# Designing a minibinder against a flagellar FlbD family protein

Target, a flagellar FlbD family protein from Enterobacteriaceae: MLIKITALITTRGATNTFTRQGNPVYINSEHIIMFQTENKDSVVYLVDGTRIIVQENPMDIAATIGFQVV

Starting binder, 93 residues: QRANLAPELKKNAKGELFFLIRNKNGRERVVEAPFDIKDPRARRVIERLAREGALLRLIEMSEEELEAYLEGFSPEEREIIRRLAEFLREAAQ

The two are predicted to dock like this:
């Protein structure tokens, strides 16, 4: 499922992309392996090693993904 | 005045298990469970412990308390629960 997040910094290998206003990106939620609070930032990790600092907090991201009760 | 919240077990649209963890330091973490979701025994044990509210206890138990707790489980189940406790303790740091 594609979800929209607001990326502040994207890191892929040694390459960083930064924007102060946040850049809307669409990612496949099936490619997310983890997201968490790191210091004061919210960070999303993808299966390909991409790391994205985002404006949304982890629980808001979880709500957007739509996790279901087990 | 913060305390660890009980980890929540959820699933995505594909049925893959995720833990939603909030620790006493305010860290929020959402992470895919490390167990093979095609192993129905591991899945059943994990889901049972989540329903019983045992996940927080696994984080907080001493090794001695954990071994006593495990006496109520089969040897196969004990191994699954030990791995789960180890994973949750690391994830809650």
């Amino acid at each position: 499922m594609l979800i929209k997040i607001t990326a502040l910094i994207t890191t892929r290998g040694a390459t960083n992309t930064f924007t102060r206003q946040g850049n809307p990106v669409y990612i496949n939620s099936e490619h997310i392996i983890m997201f968490q609070t790191e210091n004061k930032d919210s960070v999303v990790y993808l299966v390909d090693g991409t790391r994205i600092i985002v404006q949304e907090n982890p629980m808001d991201i979880a709500a957007t993904i739509g996790f279901q009760v087990v | 005045q913060r305390a660890n919240l009980a980890p929540e077990l959820k699933k995505n649209a594909k049925g893959e298990l995720f833990f939603l963890i909030r620790n006493k330091n305010g860290r929020e973490r959402v992470v895919e469970a490390p167990f093979d979701i095609k192993d129905p025994r591991a899945r059943r044990v994990i889901e049972r412990l989540a329903r019983e509210g045992a996940l927080l206890r696994l984080i907080e138990m001493s090794e001695e308390e954990l071994e006593a707790y495990l006496e109520g489980f089969s040897p196969e189940e004990r191994e699954i629960i030990r791995r789960l406790a180890e994973f949750l303790r690391e994830a809650a740091q």

The site includes the target's I33–T37 strand, its G66–V70 loop, and nearby helical residues E30, P58, M59 and I65. The binder's fourth strand pairs with the target strand through backbone hydrogen bonds at positions 28, 30 and 32, while its second strand runs along the loop.

All structures and effects described here come from computer prediction, not measurement. Each design is made from, and compared with, the best so far, called the parent.

## 1. Positions 13 and 29

The binder is altered by A to P at position 13 and R to M at position 29. Its predicted grip tightens.

In a binder loop, P13 brushes target I65 and G66, where alanine made no lasting contact. On the fourth strand, M29 gives up arginine's hydrogen bond to target Q36 but lies against both Q36 and M34. Either added nonpolar contact could help, and both mutations are carried forward.

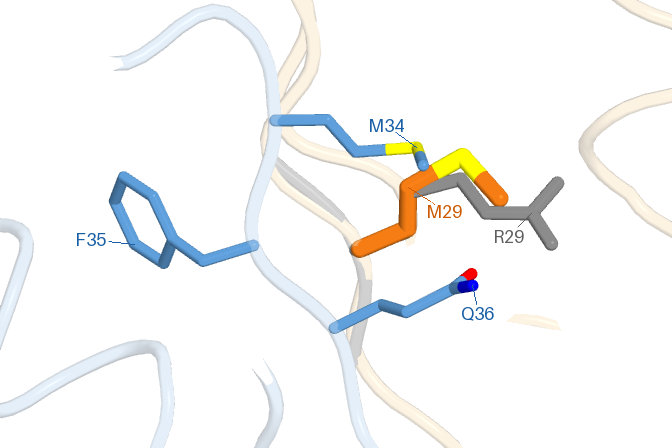
R to M at position 29 beside target M34, F35 and Q36, with the old side chain gray, the new one orange and target residues blue. Here and below, any dashes link polar atoms that lie close in one sampled model; the text follows the consensus of the predictions, so the two can differ.

## 2. Position 32

E to R at position 32 is expected to strengthen the complex.

R32 keeps the strand pairing with target I33 and adds hydrogen bonds to the backbone of target E30 and I32. Binder K14 also gains a salt bridge to E30. Arginine probably suits this spot because it offers long-reaching hydrogen bond donors and a positive charge near an acidic residue. This design becomes the parent.

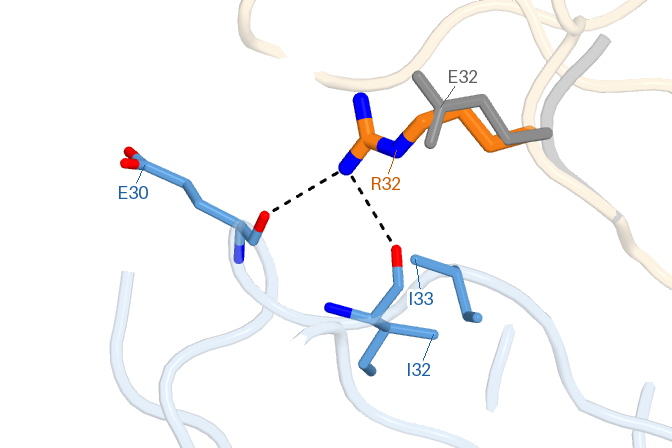
E to R at position 32, with target E30, I32 and I33.

## 3. Positions 11, 20 and 28

Swapping in K to L at position 11, L to V at position 20 and E to K at position 28 gives a much weaker predicted binder.

L11 keeps lysine's contacts, but the shorter V20 no longer reaches target M59. K28 loses contact with target P58 and one hydrogen bond to T37. Thinner packing on this nonpolar patch may contribute, though no single mutation can be blamed. The parent stays.

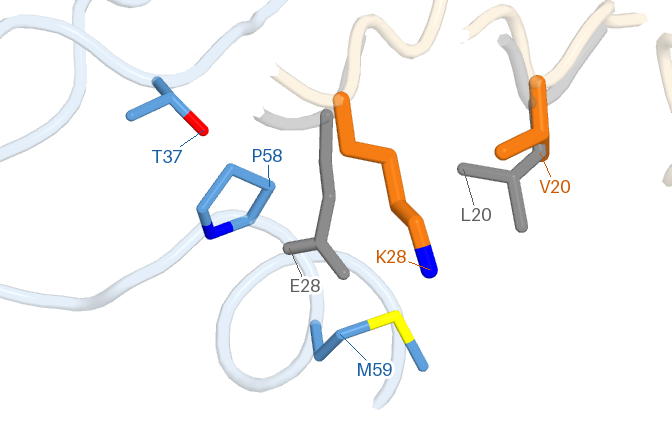
E to K at position 28 and L to V at position 20, with target T37, P58 and M59.

## 4. Position 28

Against the parent, E to V at position 28 computes as roughly neutral for binding.

Valine lets go of target M59 but still touches P58, and its backbone keeps both hydrogen bonds to T37. Glutamate's charge therefore seems dispensable. The parent retains E28.

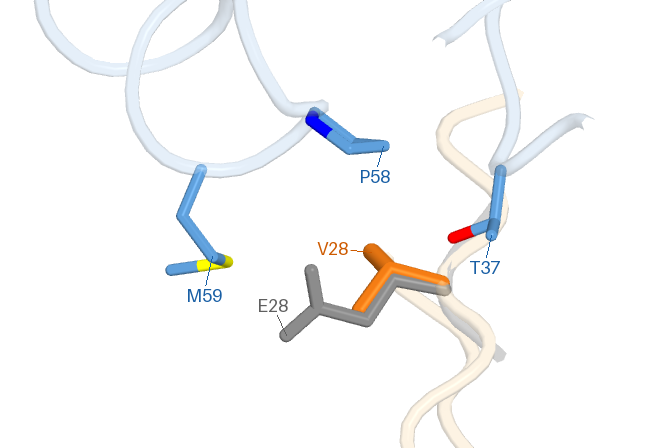
E to V at position 28, with target T37, P58 and M59.

## 5. Positions 10, 27 and 31

The mutations are K to L at position 10, R to G at position 27 and V to I at position 31. The modelled grip stays about as it was.

L10 adds target V69 to lysine's contact with F67, and I31 rests on target M34 as valine did. G27 loses a glancing contact with target Q36. Gains and losses may cancel, and the design is not kept.

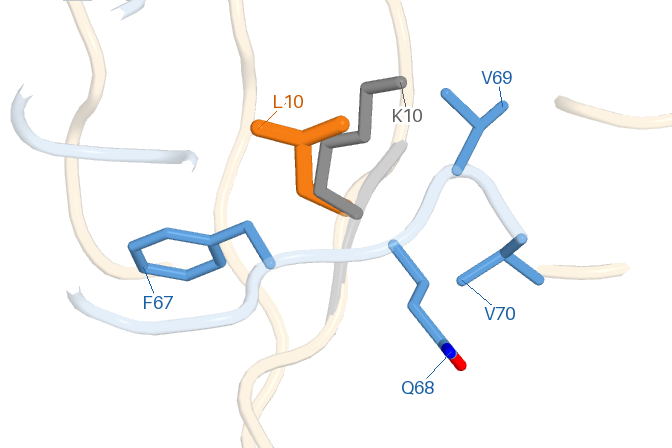
K to L at position 10, with target F67, Q68, V69 and V70.

## 6. Positions 14, 28 and 32

Together, K to M at position 14, E to N at position 28 and R to N at position 32 are expected to weaken the complex greatly.

The binder cannot be placed reliably, so its new contacts are unknown. Methionine cannot form K14's salt bridge to target E30, and asparagine lacks R32's reach and charge. Losing both positive charges near E30 is a plausible cause, although N28 may also matter. The parent stands.

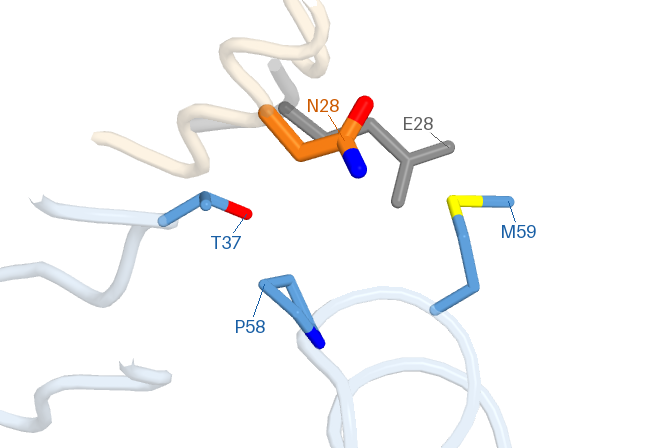
E to N at position 28, with target T37, P58 and M59.

## 7. Positions 11 and 17

Introducing K to L at position 11 and L to S at position 17 leaves a far weaker predicted binder.

Again, no dependable arrangement emerges. In the parent, K11 pairs with target Q68 and lies against V70, which L17 only grazes. Serine might unsettle the binder's third strand, but L11 also appears in design 3, making it a suspect too. Neither mutation is kept.

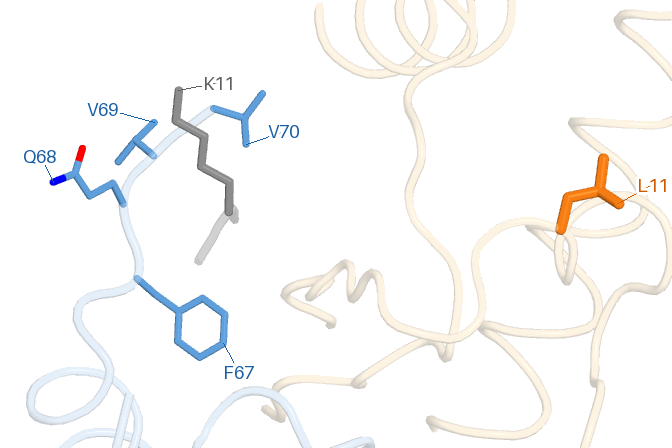
K to L at position 11, with the variant laid onto the parent's pose beside target F67, Q68, V69 and V70.

## 8. Positions 9 and 27

The computed effect of L to F at position 9 with R to Y at position 27 is strongly negative.

F9 has only marginal contact with target V70, where leucine sat snugly. Y27 leaves target Q36 and T37 for P58, M59 and A62. Meanwhile, binder L20 loses M59, and E28 loses P58 and a hydrogen bond to T37. The new ring may displace existing contacts as it makes its own. The parent is unchanged.

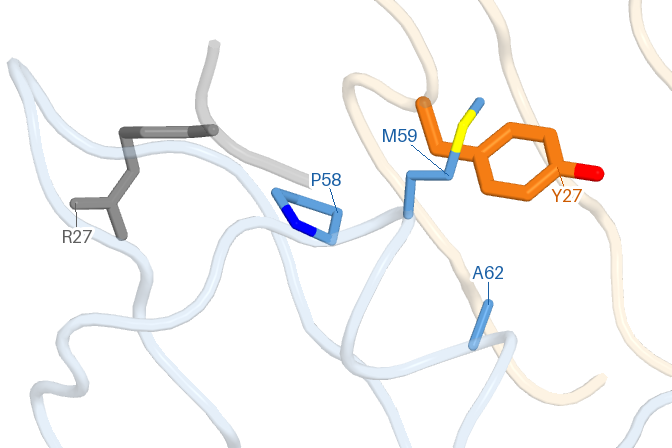
R to Y at position 27, with the parent laid onto the new pose beside target P58, M59 and A62.

## 9. Positions 2, 10 and 31

This design carries R to P at position 2, K to L at position 10 and V to I at position 31. The predicted hold on the target is firmer.

L10 spans target F67 and V69, a fitting surface for leucine, and I31 stays on target M34. Loop position 2 has no stable target contact before or after. Since design 5 shares L10 and I31, the difference lies in adding P2, keeping R27, or both. All three mutations enter the parent.

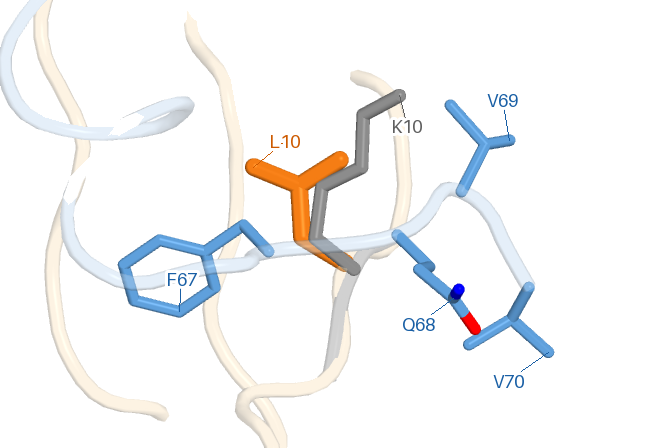
K to L at position 10, with target F67, Q68, V69 and V70.

## 10. Positions 18 and 30

F to M at position 18 and V to I at position 30 are expected to weaken the complex.

M18 adds target F35 and I65 to its F67 contact. Binder I30 keeps F35 but trades F67 for P58 and M59. Binder P13 then loses target I65 and G66, and K14 packs less against target E30. Repacking the center may disturb the neighboring binder loop. F18 and V30 remain.

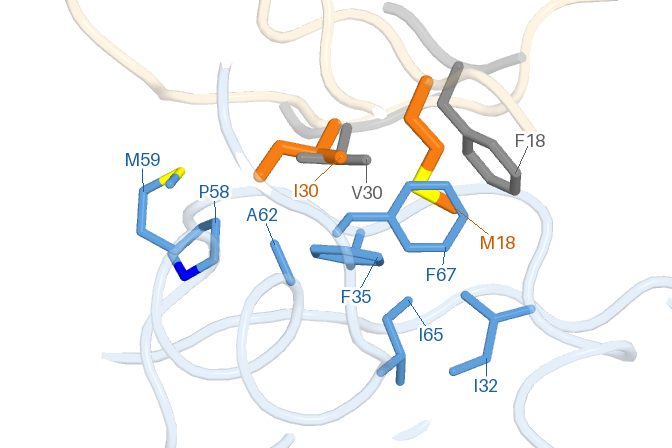
V to I at position 30 and F to M at position 18, with target I32, F35, P58, M59, A62, I65 and F67.

## 11. Position 31

Swapping I to A at position 31 gives a weaker predicted binder.

Alanine still touches target M34, but presumably covers less of it and favors a strand less than branched isoleucine does. The parent keeps I31.

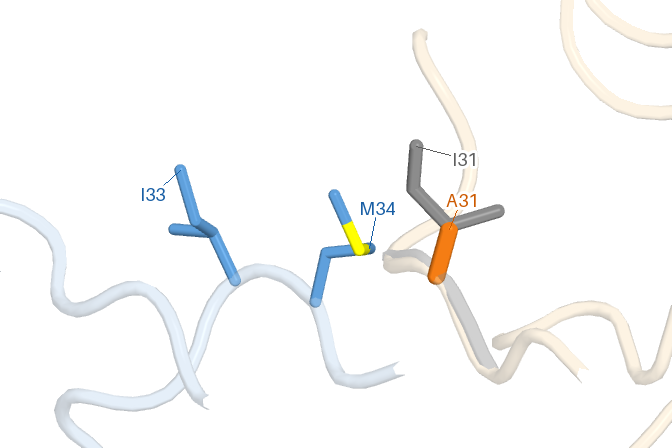
I to A at position 31, with target I33 and M34.

## 12. Position 10

Compared with the parent, L to V at position 10 makes little computed difference.

Valine keeps target F67 and V69 and also touches Q68. A smaller aliphatic side chain appears sufficient here, but L10 stays.

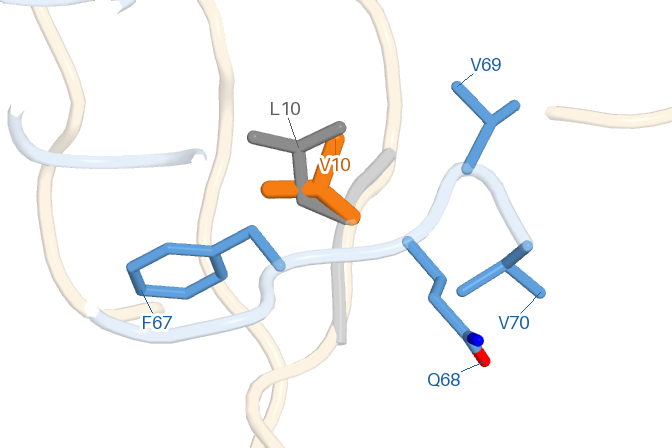
L to V at position 10, with target F67, Q68, V69 and V70.

## 13. Position 10

The binder is altered by L to I at position 10. Its modelled grip is essentially unchanged.

Like valine, isoleucine adds target Q68 to F67 and V69. This surface seems indifferent to where the side chain branches. L10 is retained.

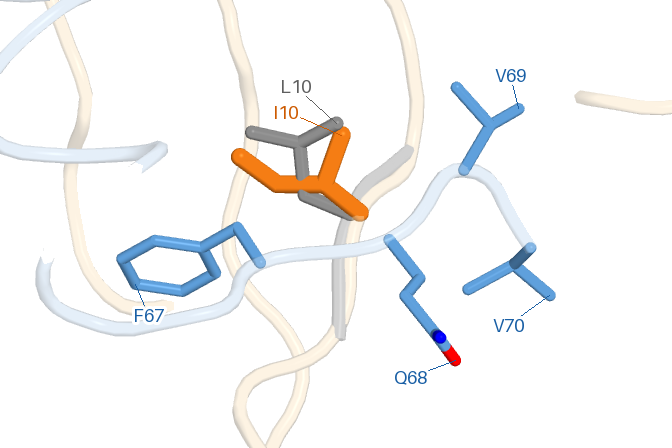
L to I at position 10, with target F67, Q68, V69 and V70.

## 14. Position 11

K to F at position 11 is expected to weaken the complex.

F11 preserves the backbone bond to target Q68 and the contact with V70, so local contacts do not explain the result. Farther away, binder E28 loses target M59. Along with the leucine designs, this suggests that position 11 prefers a flexible, polar side chain. K11 stays.

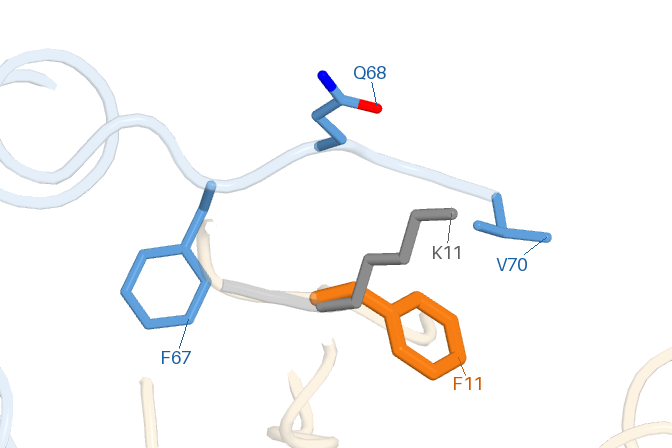
K to F at position 11, with target F67, Q68 and V70.

## 15. Positions 28, 32 and 51

Bringing in E to L at position 28, R to E at position 32 and R to E at position 51 yields a much weaker predicted binder.

L28 reproduces glutamate's contacts, and helical position 51 stays clear of the target. E32 loses the hydrogen bonds to the backbone of target E30 and I32, and binder R27 loses its bond to target Q36. Reversing design 2 probably contributes, though the other mutations may add to the drop. The parent stands.

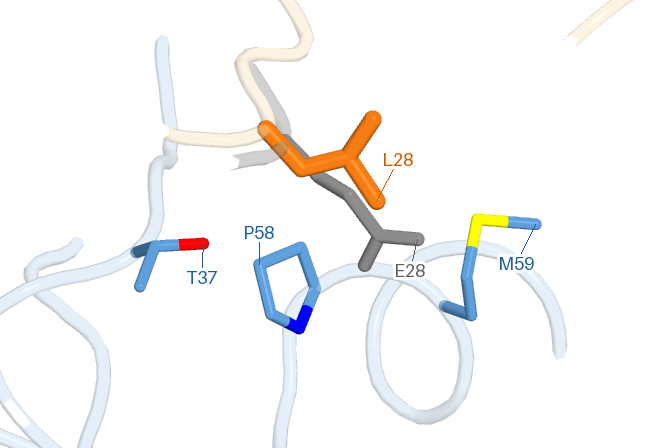
E to L at position 28, with target T37, P58 and M59.

## 16. Positions 11 and 31

K to T at position 11 with I to L at position 31 computes as strongly unfavorable for binding.

T11 still meets target Q68 and V70, and L31 still meets target M34, although binder E28 loses target M59. So small a change in contacts leaves the large drop unexplained. Neither mutation is adopted.

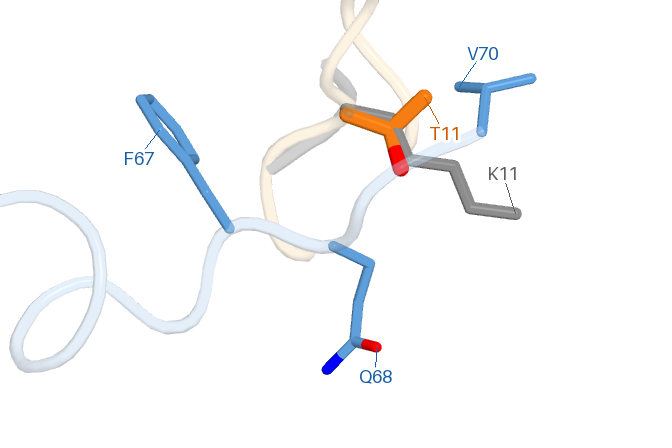
K to T at position 11, with target F67, Q68 and V70.

## 17. Positions 11, 28 and 29

The mutations are K to E at position 11, E to H at position 28 and M to R at position 29. The predicted grip holds about steady.

E11 and H28 preserve their predecessors' contacts. R29 lies against target M34 and Q36 and hydrogen bonds to Q36, while binder R27 loses its own bond there. Position 11 apparently needs no positive charge, at least in this combination. The parent is kept.

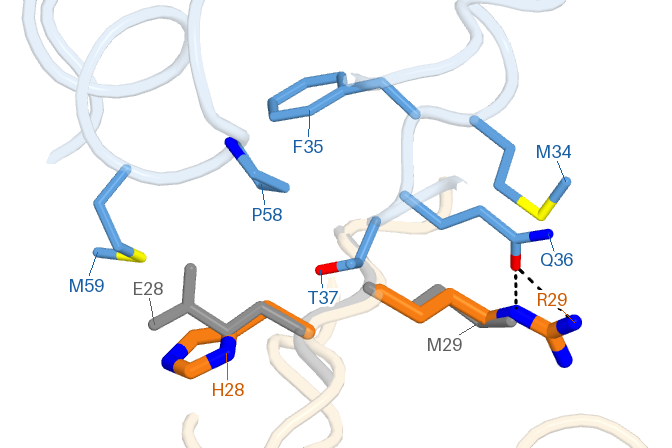
E to H at position 28 and M to R at position 29, with target M34, F35, Q36, T37, P58 and M59.

## 18. Positions 10 and 13

L to F at position 10 and P to T at position 13 are expected to weaken the complex sharply.

F10 reaches beyond target F67 and V69 to M59, which binder E28 no longer touches. T13 keeps target G66 but loses I65. Crowding by the ring, a looser loop without proline, or both could be responsible. The design is set aside.

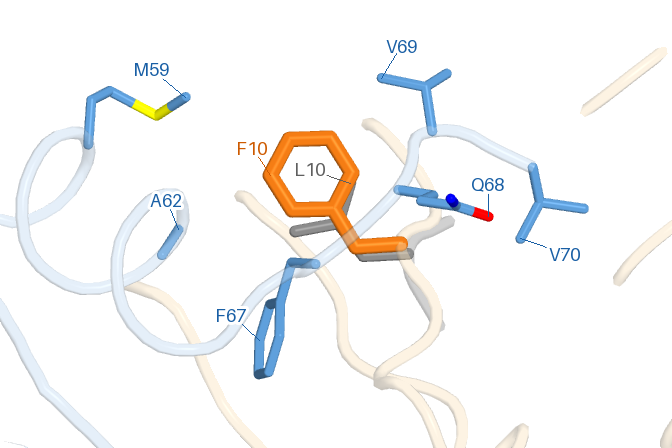
L to F at position 10, with target M59, A62, F67, Q68, V69 and V70.

## What the target wants from a binder

The best overall is design 9: QPANLAPELLKNPKGELFFLIRNKNGREMVIRAPFDIKDPRARRVIERLAREGALLRLIEMSEEELEAYLEGFSPEEREIIRRLAEFLREAAQ

It differs from the start at P2, L10, P13, M29, I31 and R32. It is predicted to bind far better, with a confidently modelled interface.

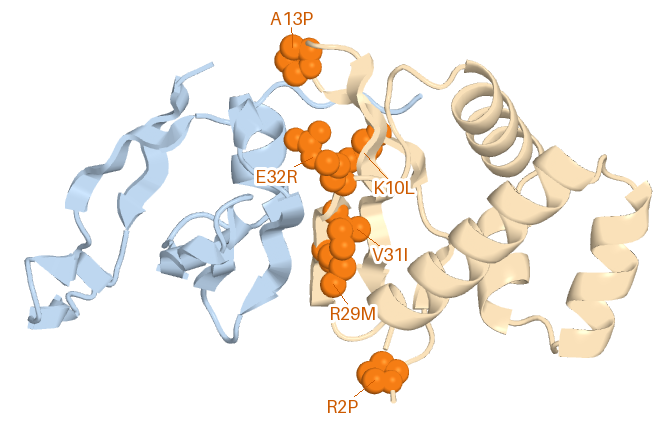
The final complex, with the target pale blue, the binder pale orange and side chains that differ from the start as orange spheres.

The predictions favor two paired binder strands: positions 28, 30 and 32 against target T37, F35 and I33, and positions 9 and 11 against target V70 and Q68. The clearest single gain is arginine at binder position 32, which bonds to the target backbone near E30 while K14 supplies a salt bridge.

On the nonpolar surfaces, they favor L, V or I at binder position 10 for target F67 and V69, and a branched residue such as I31 over alanine for target M34. Binder L9, P13, F18, L20 and V30 complete the packing and seem worth keeping, though none is varied alone. Position 11 does best with a long, polar side chain. Position 28 accepts E, V or H in designs that preserve both hydrogen bonds to target T37, and position 29 accepts M or R.

The predictions argue against an acid at binder position 32, alanine at 31 and phenylalanine at 11. Less certainly, they disfavor new aromatic rings at 9, 10 or 27, and any added contact that comes at the cost of existing ones.